Researcher: The target is a DUF192 domain-containing protein from Betaproteobacteria.

Target sequence: MRNSSVLRGLFVAALVWASPAVPACAQELKTVELGIAGHRLVAEVAATQATRTTGLMNRFSLKPDHGMLFVFPEEQPMAFWMHNTYVPLSIAFIAADGHILNIEDMAPLTESTHPSRGQALYALEMKKGWFAERGISAGAQIEGIDKAPKARE

Starting minibinder sequence: MSLMEGLYKYFKKKGKVKLFYEIMEINREEFLELFLEKYKKHEGGNMEEVYEEMMEYAEKKLKELQ

Co-folded model of the target and the binder:
Amino acid sequence: MRNSSVLRGLFVAALVWASPAVPACAQELKTVELGIAGHRLVAEVAATQATRTTGLMNRFSLKPDHGMLFVFPEEQPMAFWMHNTYVPLSIAFIAADGHILNIEDMAPLTESTHPSRGQALYALEMKKGWFAERGISAGAQIEGIDKAPKARE
Amino acid sequence: MSLMEGLYKYFKKKGKVKLFYEIMEINREEFLELFLEKYKKHEGGNMEEVYEEMMEYAEKKLKELQ
């Protein structure tokens, strides 16, 4: 009759064992607040080659006044495209001193190239039209860009 | 999303950063169109071969312009 209490103890131990949650390794990018001509935005920061290559690929929407800041390890000529990118975007290429070199509109799922005008250290992707709707053009200064995480790798 | 970073790094690895700046200054549109064509054909394949072909193109094109 006392041998049945051992089975109850094992049952309790099995319940404790059965509940380990394996956390999903969902790593979100750090963000930075930026200002341009009195307008505020929040950008996810792509500071590694892997995240710069992924960009906003397979995203289907952006929050209002949200985008992505690409941070490169050194100034270089750049080219971007919209491979597997569904959100219509505008890109601003940004010199090391934080001014916009040029802005390009990019249609979803297109594979044409969008080059920087000269050497850029950053690129900022926003919803298509975001810059034009605010009167932002080449030469505009980005505020807060020096607070973005630096490029790694 | 960034397209050219691997190509730039290859030129830098080969000590050809000046060549890369020059071709992007003088022949940007044709250079990028050629790279995109080769990239699409070799996606998932040997990208070093594509990068080397782009360097050879850049050297030849700049000689033609000089």

Modeller: All structures and binding outcomes here are predicted from modelled complexes, not measured.

Researcher: The first candidate carries p.Glu5Tyr and p.Tyr8Val. Binder Glu5 forms a salt bridge with target Arg52 and touches Gln49 and Phe72, while binder Tyr8 hydrogen-bonds to target Glu74 and rests against Gln76. Do these substitutions impair binding?

Modeller: Yes, predicted binding is severely impaired, and the binder cannot be placed reliably. Tyrosine lacks the charge to pair with target Arg52, and valine's side chain cannot hydrogen-bond, so either loss could be responsible.

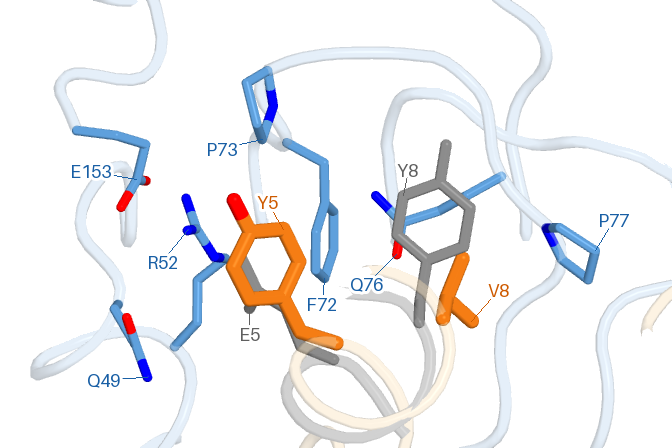
The p.Glu5Tyr and p.Tyr8Val sites, with old side chains in gray, new ones in orange, and target residues including Gln49, Arg52 and Gln76 in blue. These views use one predicted model apiece and draw its polar contacts as dashes; some don't hold up in repeat predictions, and the text doesn't count them.

Researcher: Binder Lys12 makes a salt bridge with target Glu74, and binder Phe20 lies against target Pro77. Would a candidate with p.Lys12Glu and p.Phe20Arg be stronger or weaker?

Modeller: Much weaker, the prediction suggests, with no dependable binding geometry. Glutamate probably repels target Glu74, and arginine brings charge to a nonpolar contact.

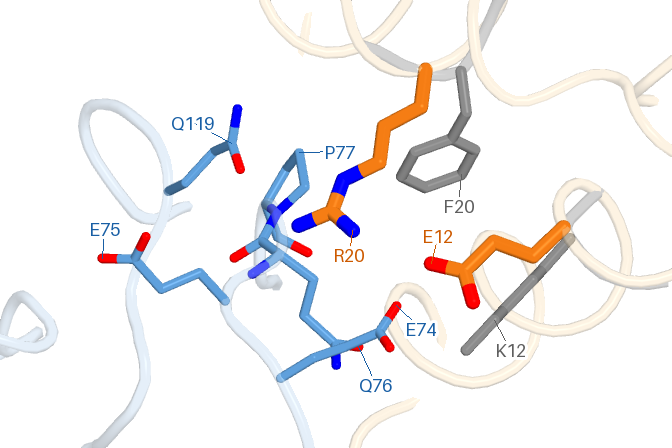
The p.Lys12Glu and p.Phe20Arg variant laid onto the earlier pose, near target Glu74 and Pro77.

Researcher: Binder Tyr21 touches target Pro77 and Gln119, and binder Tyr39 meets target Trp81. True or false: p.Tyr21Phe with p.Tyr39Leu would boost affinity.

Modeller: False; computed affinity goes down. In the binder, Phe21 keeps both contacts, but Leu39 makes no lasting one, and Met4 and Lys40 lose some packing while Leu3 gains some. Leucine may be too short to reach the tryptophan, though the missing hydroxyl at 21 could also matter.

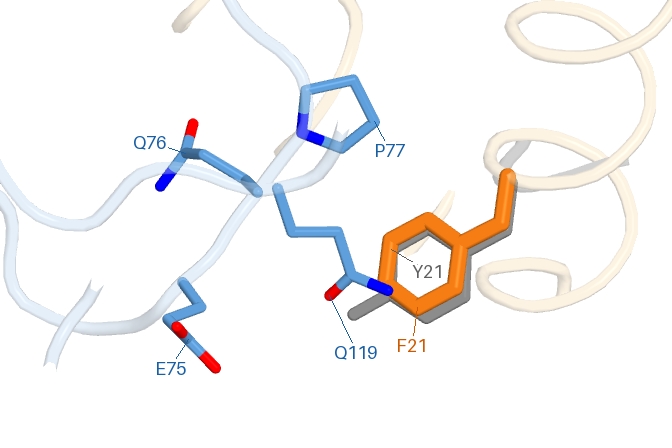
The p.Tyr21Phe site beside target Pro77 and Gln119.

Researcher: Binder Glu5 and Lys12 pair with target Arg52 and Glu74, respectively. Do p.Glu5Leu and p.Lys12Ala impair binding?

Modeller: Yes, modelled binding falls sharply, and no trustworthy pose emerges. Neither new side chain can form a salt bridge, which suggests that the first helix relies on at least one of these charge pairs.

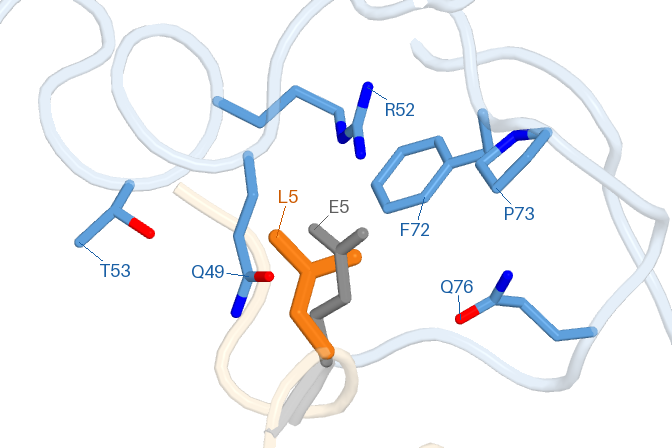
The p.Glu5Leu site, with the variant overlaid on the earlier pose, near target Gln49, Arg52 and Phe72.

Researcher: Binder Met1 nestles among target Thr53, Met57, Trp81 and His83. Would p.Met1Tyr, together with p.Lys12Gln at the salt bridge to target Glu74, make a stronger or weaker candidate?

Modeller: Far weaker, by prediction, and its placement is uncertain. A rigid ring may crowd the site around the binder's N-terminus, or neutral glutamine may be a poor stand-in for lysine.

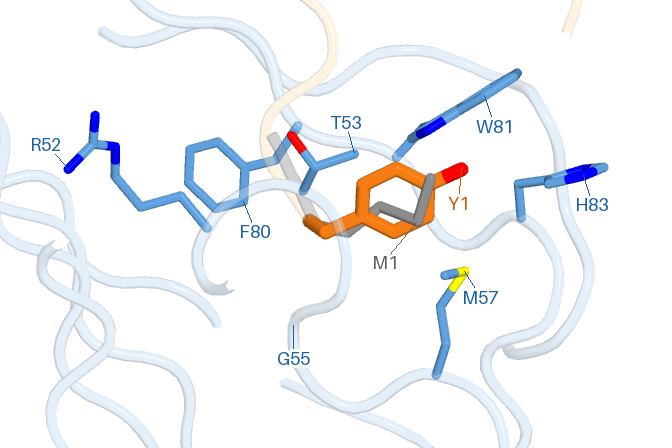
The p.Met1Tyr site among target Thr53, Met57, Trp81 and His83.

Researcher: Met4, in the binder's N-terminal loop, lies along target Pro77, Met78 and Ala79. True or false: p.Met4Asp would raise affinity.

Modeller: False; predicted affinity drops. The modelled complex is too uncertain to show contacts, but a carboxylate would probably pay to shed water against this nonpolar stretch.

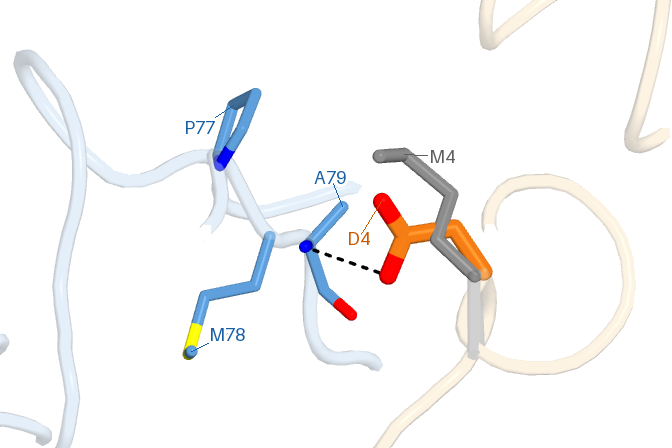
The p.Met4Asp site with target Pro77, Met78 and Ala79.

Researcher: Besides its side-chain packing, binder Met1 hydrogen-bonds through its backbone to target Trp81 and Glu125. Binder Tyr21 contacts target Pro77 and Gln119. Do p.Met1Asn and p.Tyr21Asn impair binding?

Modeller: No, they improve predicted binding, and this candidate replaces the starting design as the running best. Binder Asn1 keeps those backbone bonds and adds hydrogen bonds to target Trp81 and the backbone of Thr53 and Thr54. Binder Asn21 retains only target Pro77. A small amide plausibly satisfies polar groups that methionine merely covers, although neither substitution is tested alone.

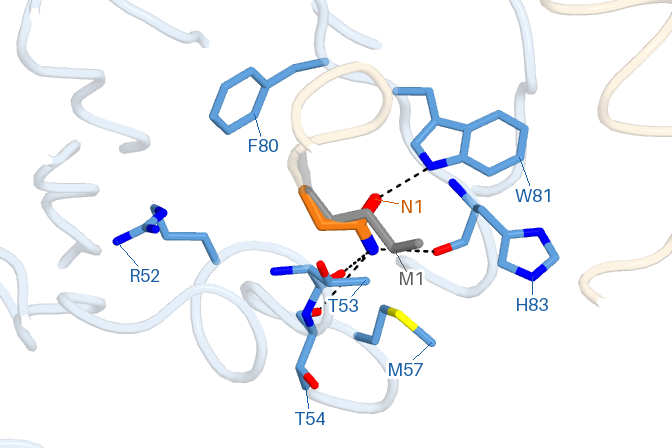
The p.Met1Asn site among target Thr53, Thr54, Met57 and Trp81.

Researcher: Leu36, in the binder's third helix, leans on target Trp81 and Thr113. Would p.Leu36Met make a stronger or weaker candidate?

Modeller: Neither; it seems equivalent in the prediction, so the running best keeps leucine. Methionine touches the same residues, apparently supplying similar hydrophobic surface.

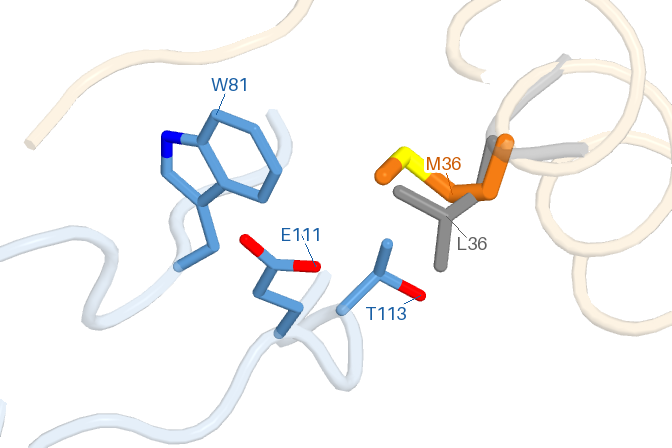
The p.Leu36Met site beside target Trp81, Glu111 and Thr113.

Researcher: Binder Leu36 and Tyr39 both contact target Trp81. True or false: p.Leu36His with p.Tyr39Asp would boost affinity.

Modeller: False; expected affinity falls steeply. Binder His36 meets target Trp81 and Glu111, binder Asp39 only grazes the tryptophan, and binder Lys40 loses its salt bridge to target Glu111. Polar replacements probably cover the indole ring poorly, and the lost charge pair may add to the cost.

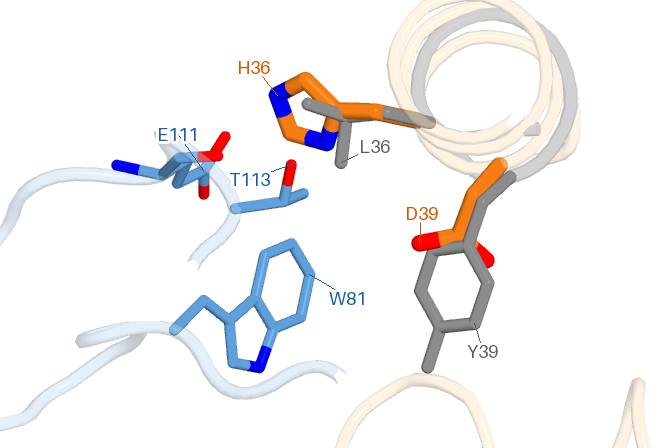
The p.Leu36His and p.Tyr39Asp sites with target Trp81, Glu111 and Thr113.

Researcher: Binder Tyr8 hydrogen-bonds to target Glu74, and binder Leu36 sits against target Trp81 and Thr113. Do p.Tyr8His and p.Leu36His impair binding?

Modeller: Yes, computed binding is greatly impaired, with no reliable arrangement of the complex. Histidine is shorter than tyrosine and more polar than leucine, so either site could suffer.

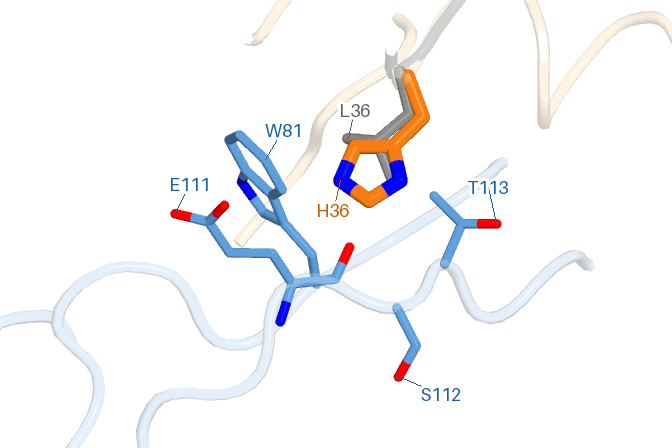
The p.Leu36His site near target Trp81, Glu111 and Thr113.

Researcher: Binder Asn1 hydrogen-bonds to target Thr53, Thr54 and Trp81. Binder Lys9 hydrogen-bonds to target Gln49 and pairs with Glu153. Would p.Asn1Asp with p.Lys9Tyr be stronger or weaker?

Modeller: Much weaker, as modelled, and the pose is unresolved. Aspartate gives up the amide's ability to donate hydrogen bonds, and tyrosine gives up lysine's charge. Either may matter, but the result does not show that position 1 rejects acids.

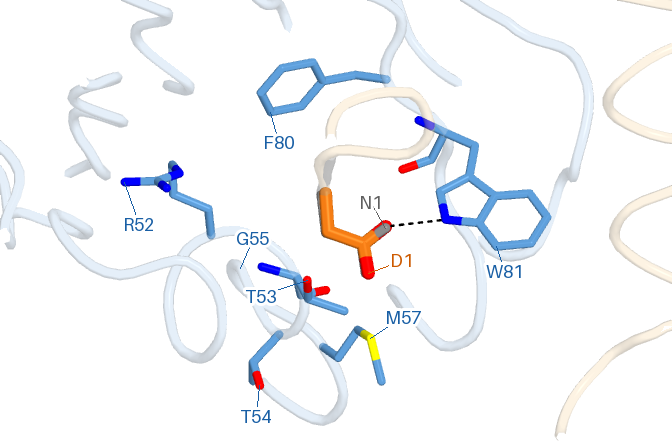
The p.Asn1Asp site among target Thr53, Thr54 and Trp81.

Researcher: Binder Asn1 has that same network, and binder Glu5 engages target Gln49, Arg52 and Phe72. True or false: p.Asn1Glu with p.Glu5Asp would increase affinity.

Modeller: False; predicted affinity stays about level, and neither is carried forward. Binder Glu1 finds hydrogen bonds to target Thr85 and the Leu56 backbone, but sits near the like-charged Glu125. Binder Asp5 keeps the bridge to target Arg52 without reaching Phe72, and binder Lys9 loses its salt bridge. Gains and losses may cancel.

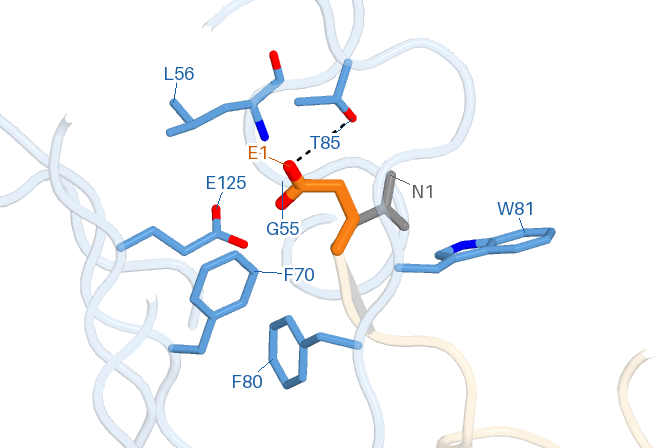
The p.Asn1Glu site with target Leu56, Thr85 and Glu125.

Researcher: Arg28, early in the binder's third helix, touches target Pro115. Does p.Arg28Pro impair binding?

Modeller: No, it improves modelled binding and joins the running best. Proline keeps that contact, and binder Leu3 and Leu32 now reach target Thr113, although binder Tyr39 and Lys40 lose some packing. Proline is often comfortable near the start of a helix, where it may steady the backbone while offering the target a compact nonpolar ring.

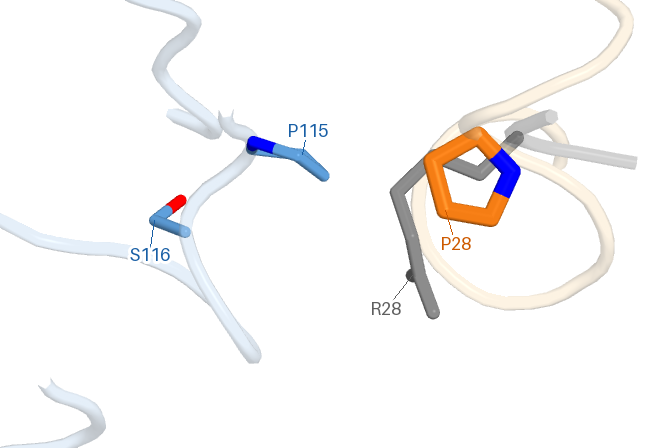
The p.Arg28Pro site beside target Pro115 and Ser116.

Researcher: In this running best, binder Tyr8 contacts target Glu74 and Gln76, and binder Leu36 contacts target Trp81 and Glu111. Would p.Tyr8His with p.Leu36His be stronger or weaker here?

Modeller: Far weaker again, the prediction says. Binder His8 hydrogen-bonds to target Gln76 but lets go of Glu74, while binder His36 adds a hydrogen bond to target Glu111. These bonds apparently cannot make up for losing tyrosine's reach, leucine's hydrophobicity, or both.

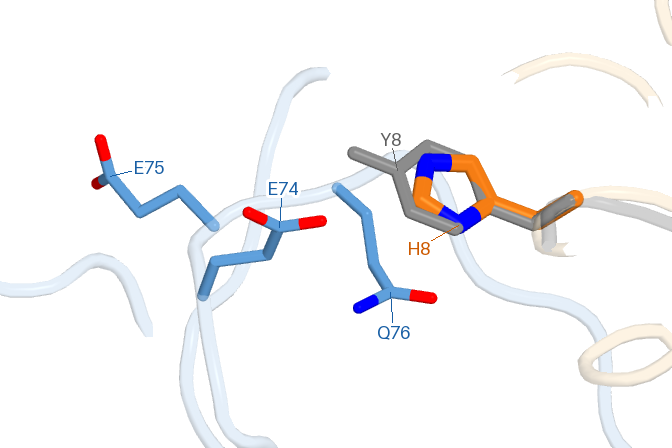
The p.Tyr8His site with target Glu74, Glu75 and Gln76.

Researcher: Binder Asn1 now hydrogen-bonds to target Thr53, Thr54, Trp81 and His83. Binder Ser2 lies against target Arg52 and Phe80, with a backbone bond to the arginine. True or false: p.Asn1Val with p.Ser2Phe would boost affinity.

Modeller: False; computed affinity declines. Binder Val1 keeps the backbone bond to target Trp81 but loses the side-chain hydrogen bonds. Binder Phe2 reaches target Phe72 and Met78, while binder Glu5 loses packing against target Arg52 and Phe72. Extra nonpolar contact seems not to repay those losses.

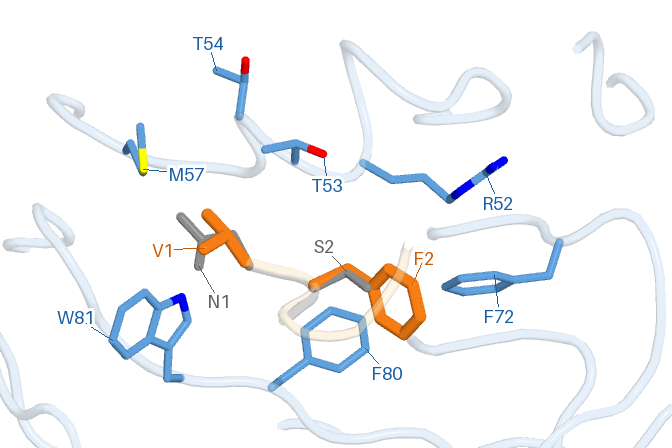
The p.Asn1Val and p.Ser2Phe sites among target Arg52, Thr53, Phe72, Phe80 and Trp81.

Researcher: Binder Phe20 rests on target Pro77, whereas binder Glu37 has no persistent target contact. Do p.Phe20Ile and p.Glu37Lys impair binding?

Modeller: No, predicted binding improves, and both enter the running best. Binder Ile20 only brushes target Pro77, which binder Tyr8 now contacts, and binder Asn21 shifts to target Gln119. Binder Lys37 has no regular partner either. The contacts do not clearly explain the gain or show which substitution provides it.

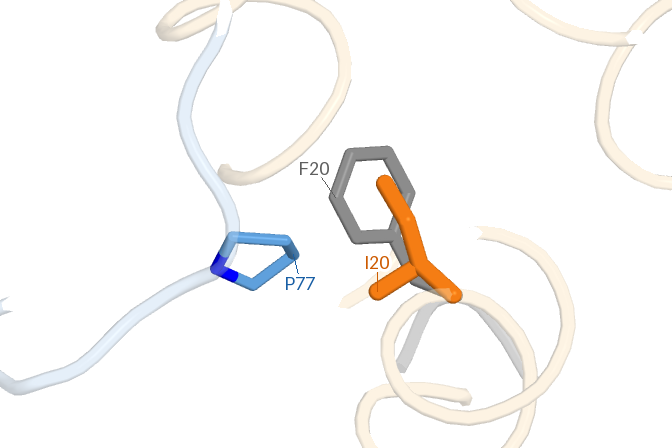
The p.Phe20Ile site next to target Pro77.

Researcher: Binder Pro28 meets target Pro115, and binder Lys40 forms a salt bridge with target Glu111. Would p.Pro28Leu with p.Lys40Ile make a stronger or weaker candidate?

Modeller: Much weaker, by prediction. Both new side chains touch the same partners, but the salt bridge disappears. The cost could come from that missing charge, from releasing proline's backbone restraint, or from both.

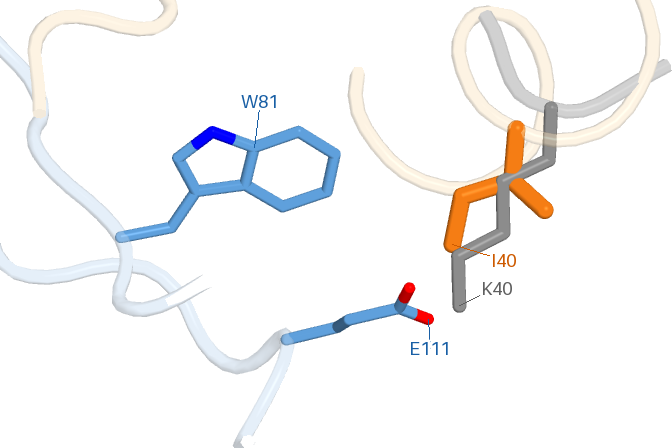
The p.Lys40Ile site near target Trp81 and Glu111.

Researcher: Binder Met4 still spans target Pro77, Met78 and Ala79. True or false: p.Met4Phe would raise affinity.

Modeller: False; expected affinity goes down. Phenylalanine touches the same residues, and binder Asn1 and Asn21 even gain hydrogen bonds, so the contacts leave the decline unexplained. Since aspartate also does worse, the site may prefer a side chain that is both nonpolar and flexible.

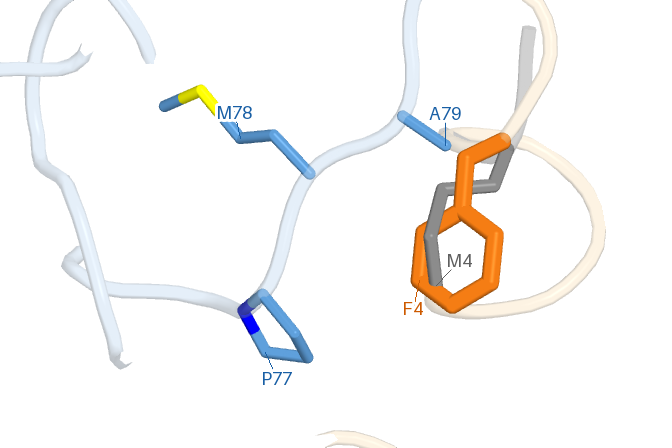
The p.Met4Phe site along target Pro77, Met78 and Ala79.

Researcher: Binder Ser2 shares a backbone hydrogen bond with target Arg52, and binder Tyr8 bonds to target Glu74 while touching Gln76 and Pro77. Do p.Ser2Leu and p.Tyr8His impair binding?

Modeller: Yes, modelled binding suffers badly. Binder Leu2 gains contact with target Phe72 but loses the backbone bond, and binder His8 retains only target Gln76. Binder Asn1 trades hydrogen bonds with target Thr53 and Trp81 for ones with Leu56 and Thr85. Bulk at position 2 may displace the loop, though histidine at 8 could account for much of the loss.

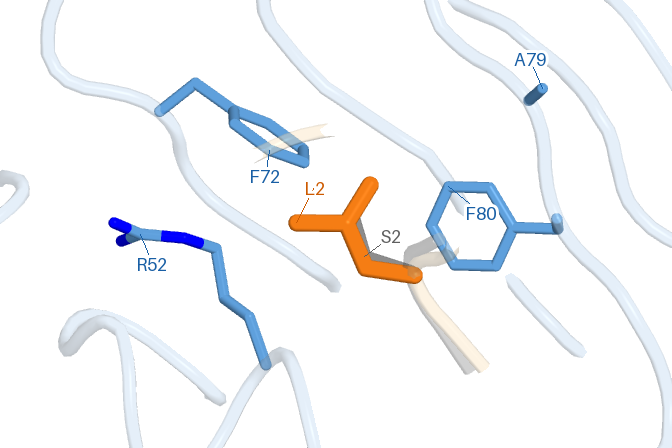
The p.Ser2Leu site among target Arg52, Phe72 and Phe80.

Researcher: Which design is best overall?

Modeller: The one carrying p.Met1Asn, p.Phe20Ile, p.Tyr21Asn, p.Arg28Pro and p.Glu37Lys. It is predicted to bind far better than the start, with a confidently modelled interface.

Its sequence is: NSLMEGLYKYFKKKGKVKLINEIMEINPEEFLELFLKKYKKHEGGNMEEVYEEMMEYAEKKLKELQ

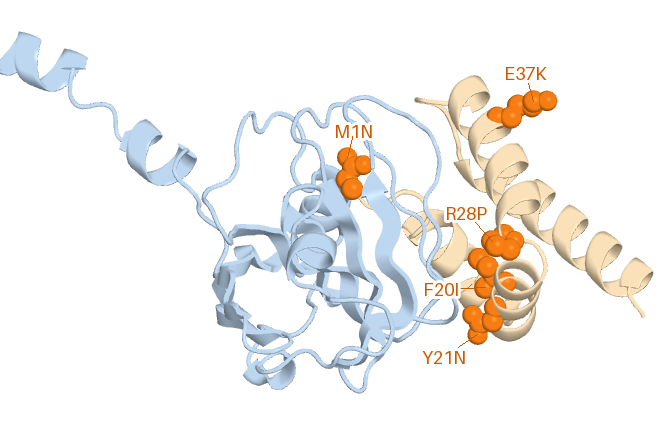
The whole final complex, with the target pale blue, the binder pale orange, and side chains that differ from the start as orange spheres.

Researcher: What does this target want from a binder?

Modeller: The predictions favor an N-terminal loop whose first three residues hydrogen-bond to the backbone of target Trp81, Arg52 and Ala79. In the binder, that goes with a hydrogen-bonding asparagine at 1, a small serine at 2 and a flexible, nonpolar methionine at 4.

Along the binder's first helix, they favor an acid at 5 for target Arg52, tyrosine at 8 and lysine at 12 for target Glu74, and lysine at 9 for target Gln49 and Glu153. The second helix can do without aromatic rings at 20 and 21. The third does best with proline at 28 against target Pro115, leucine or methionine at 36 and tyrosine at 39 beside target Trp81, and lysine at 40 for target Glu111.

They disfavor aspartate or phenylalanine at binder position 4, bulk at 2, histidine at 8 or 36, and removing the charges that form salt bridges. Only positions 4, 28 and 36 are ever changed alone, so the other preferences, and the warning about histidine, are inferences from paired substitutions.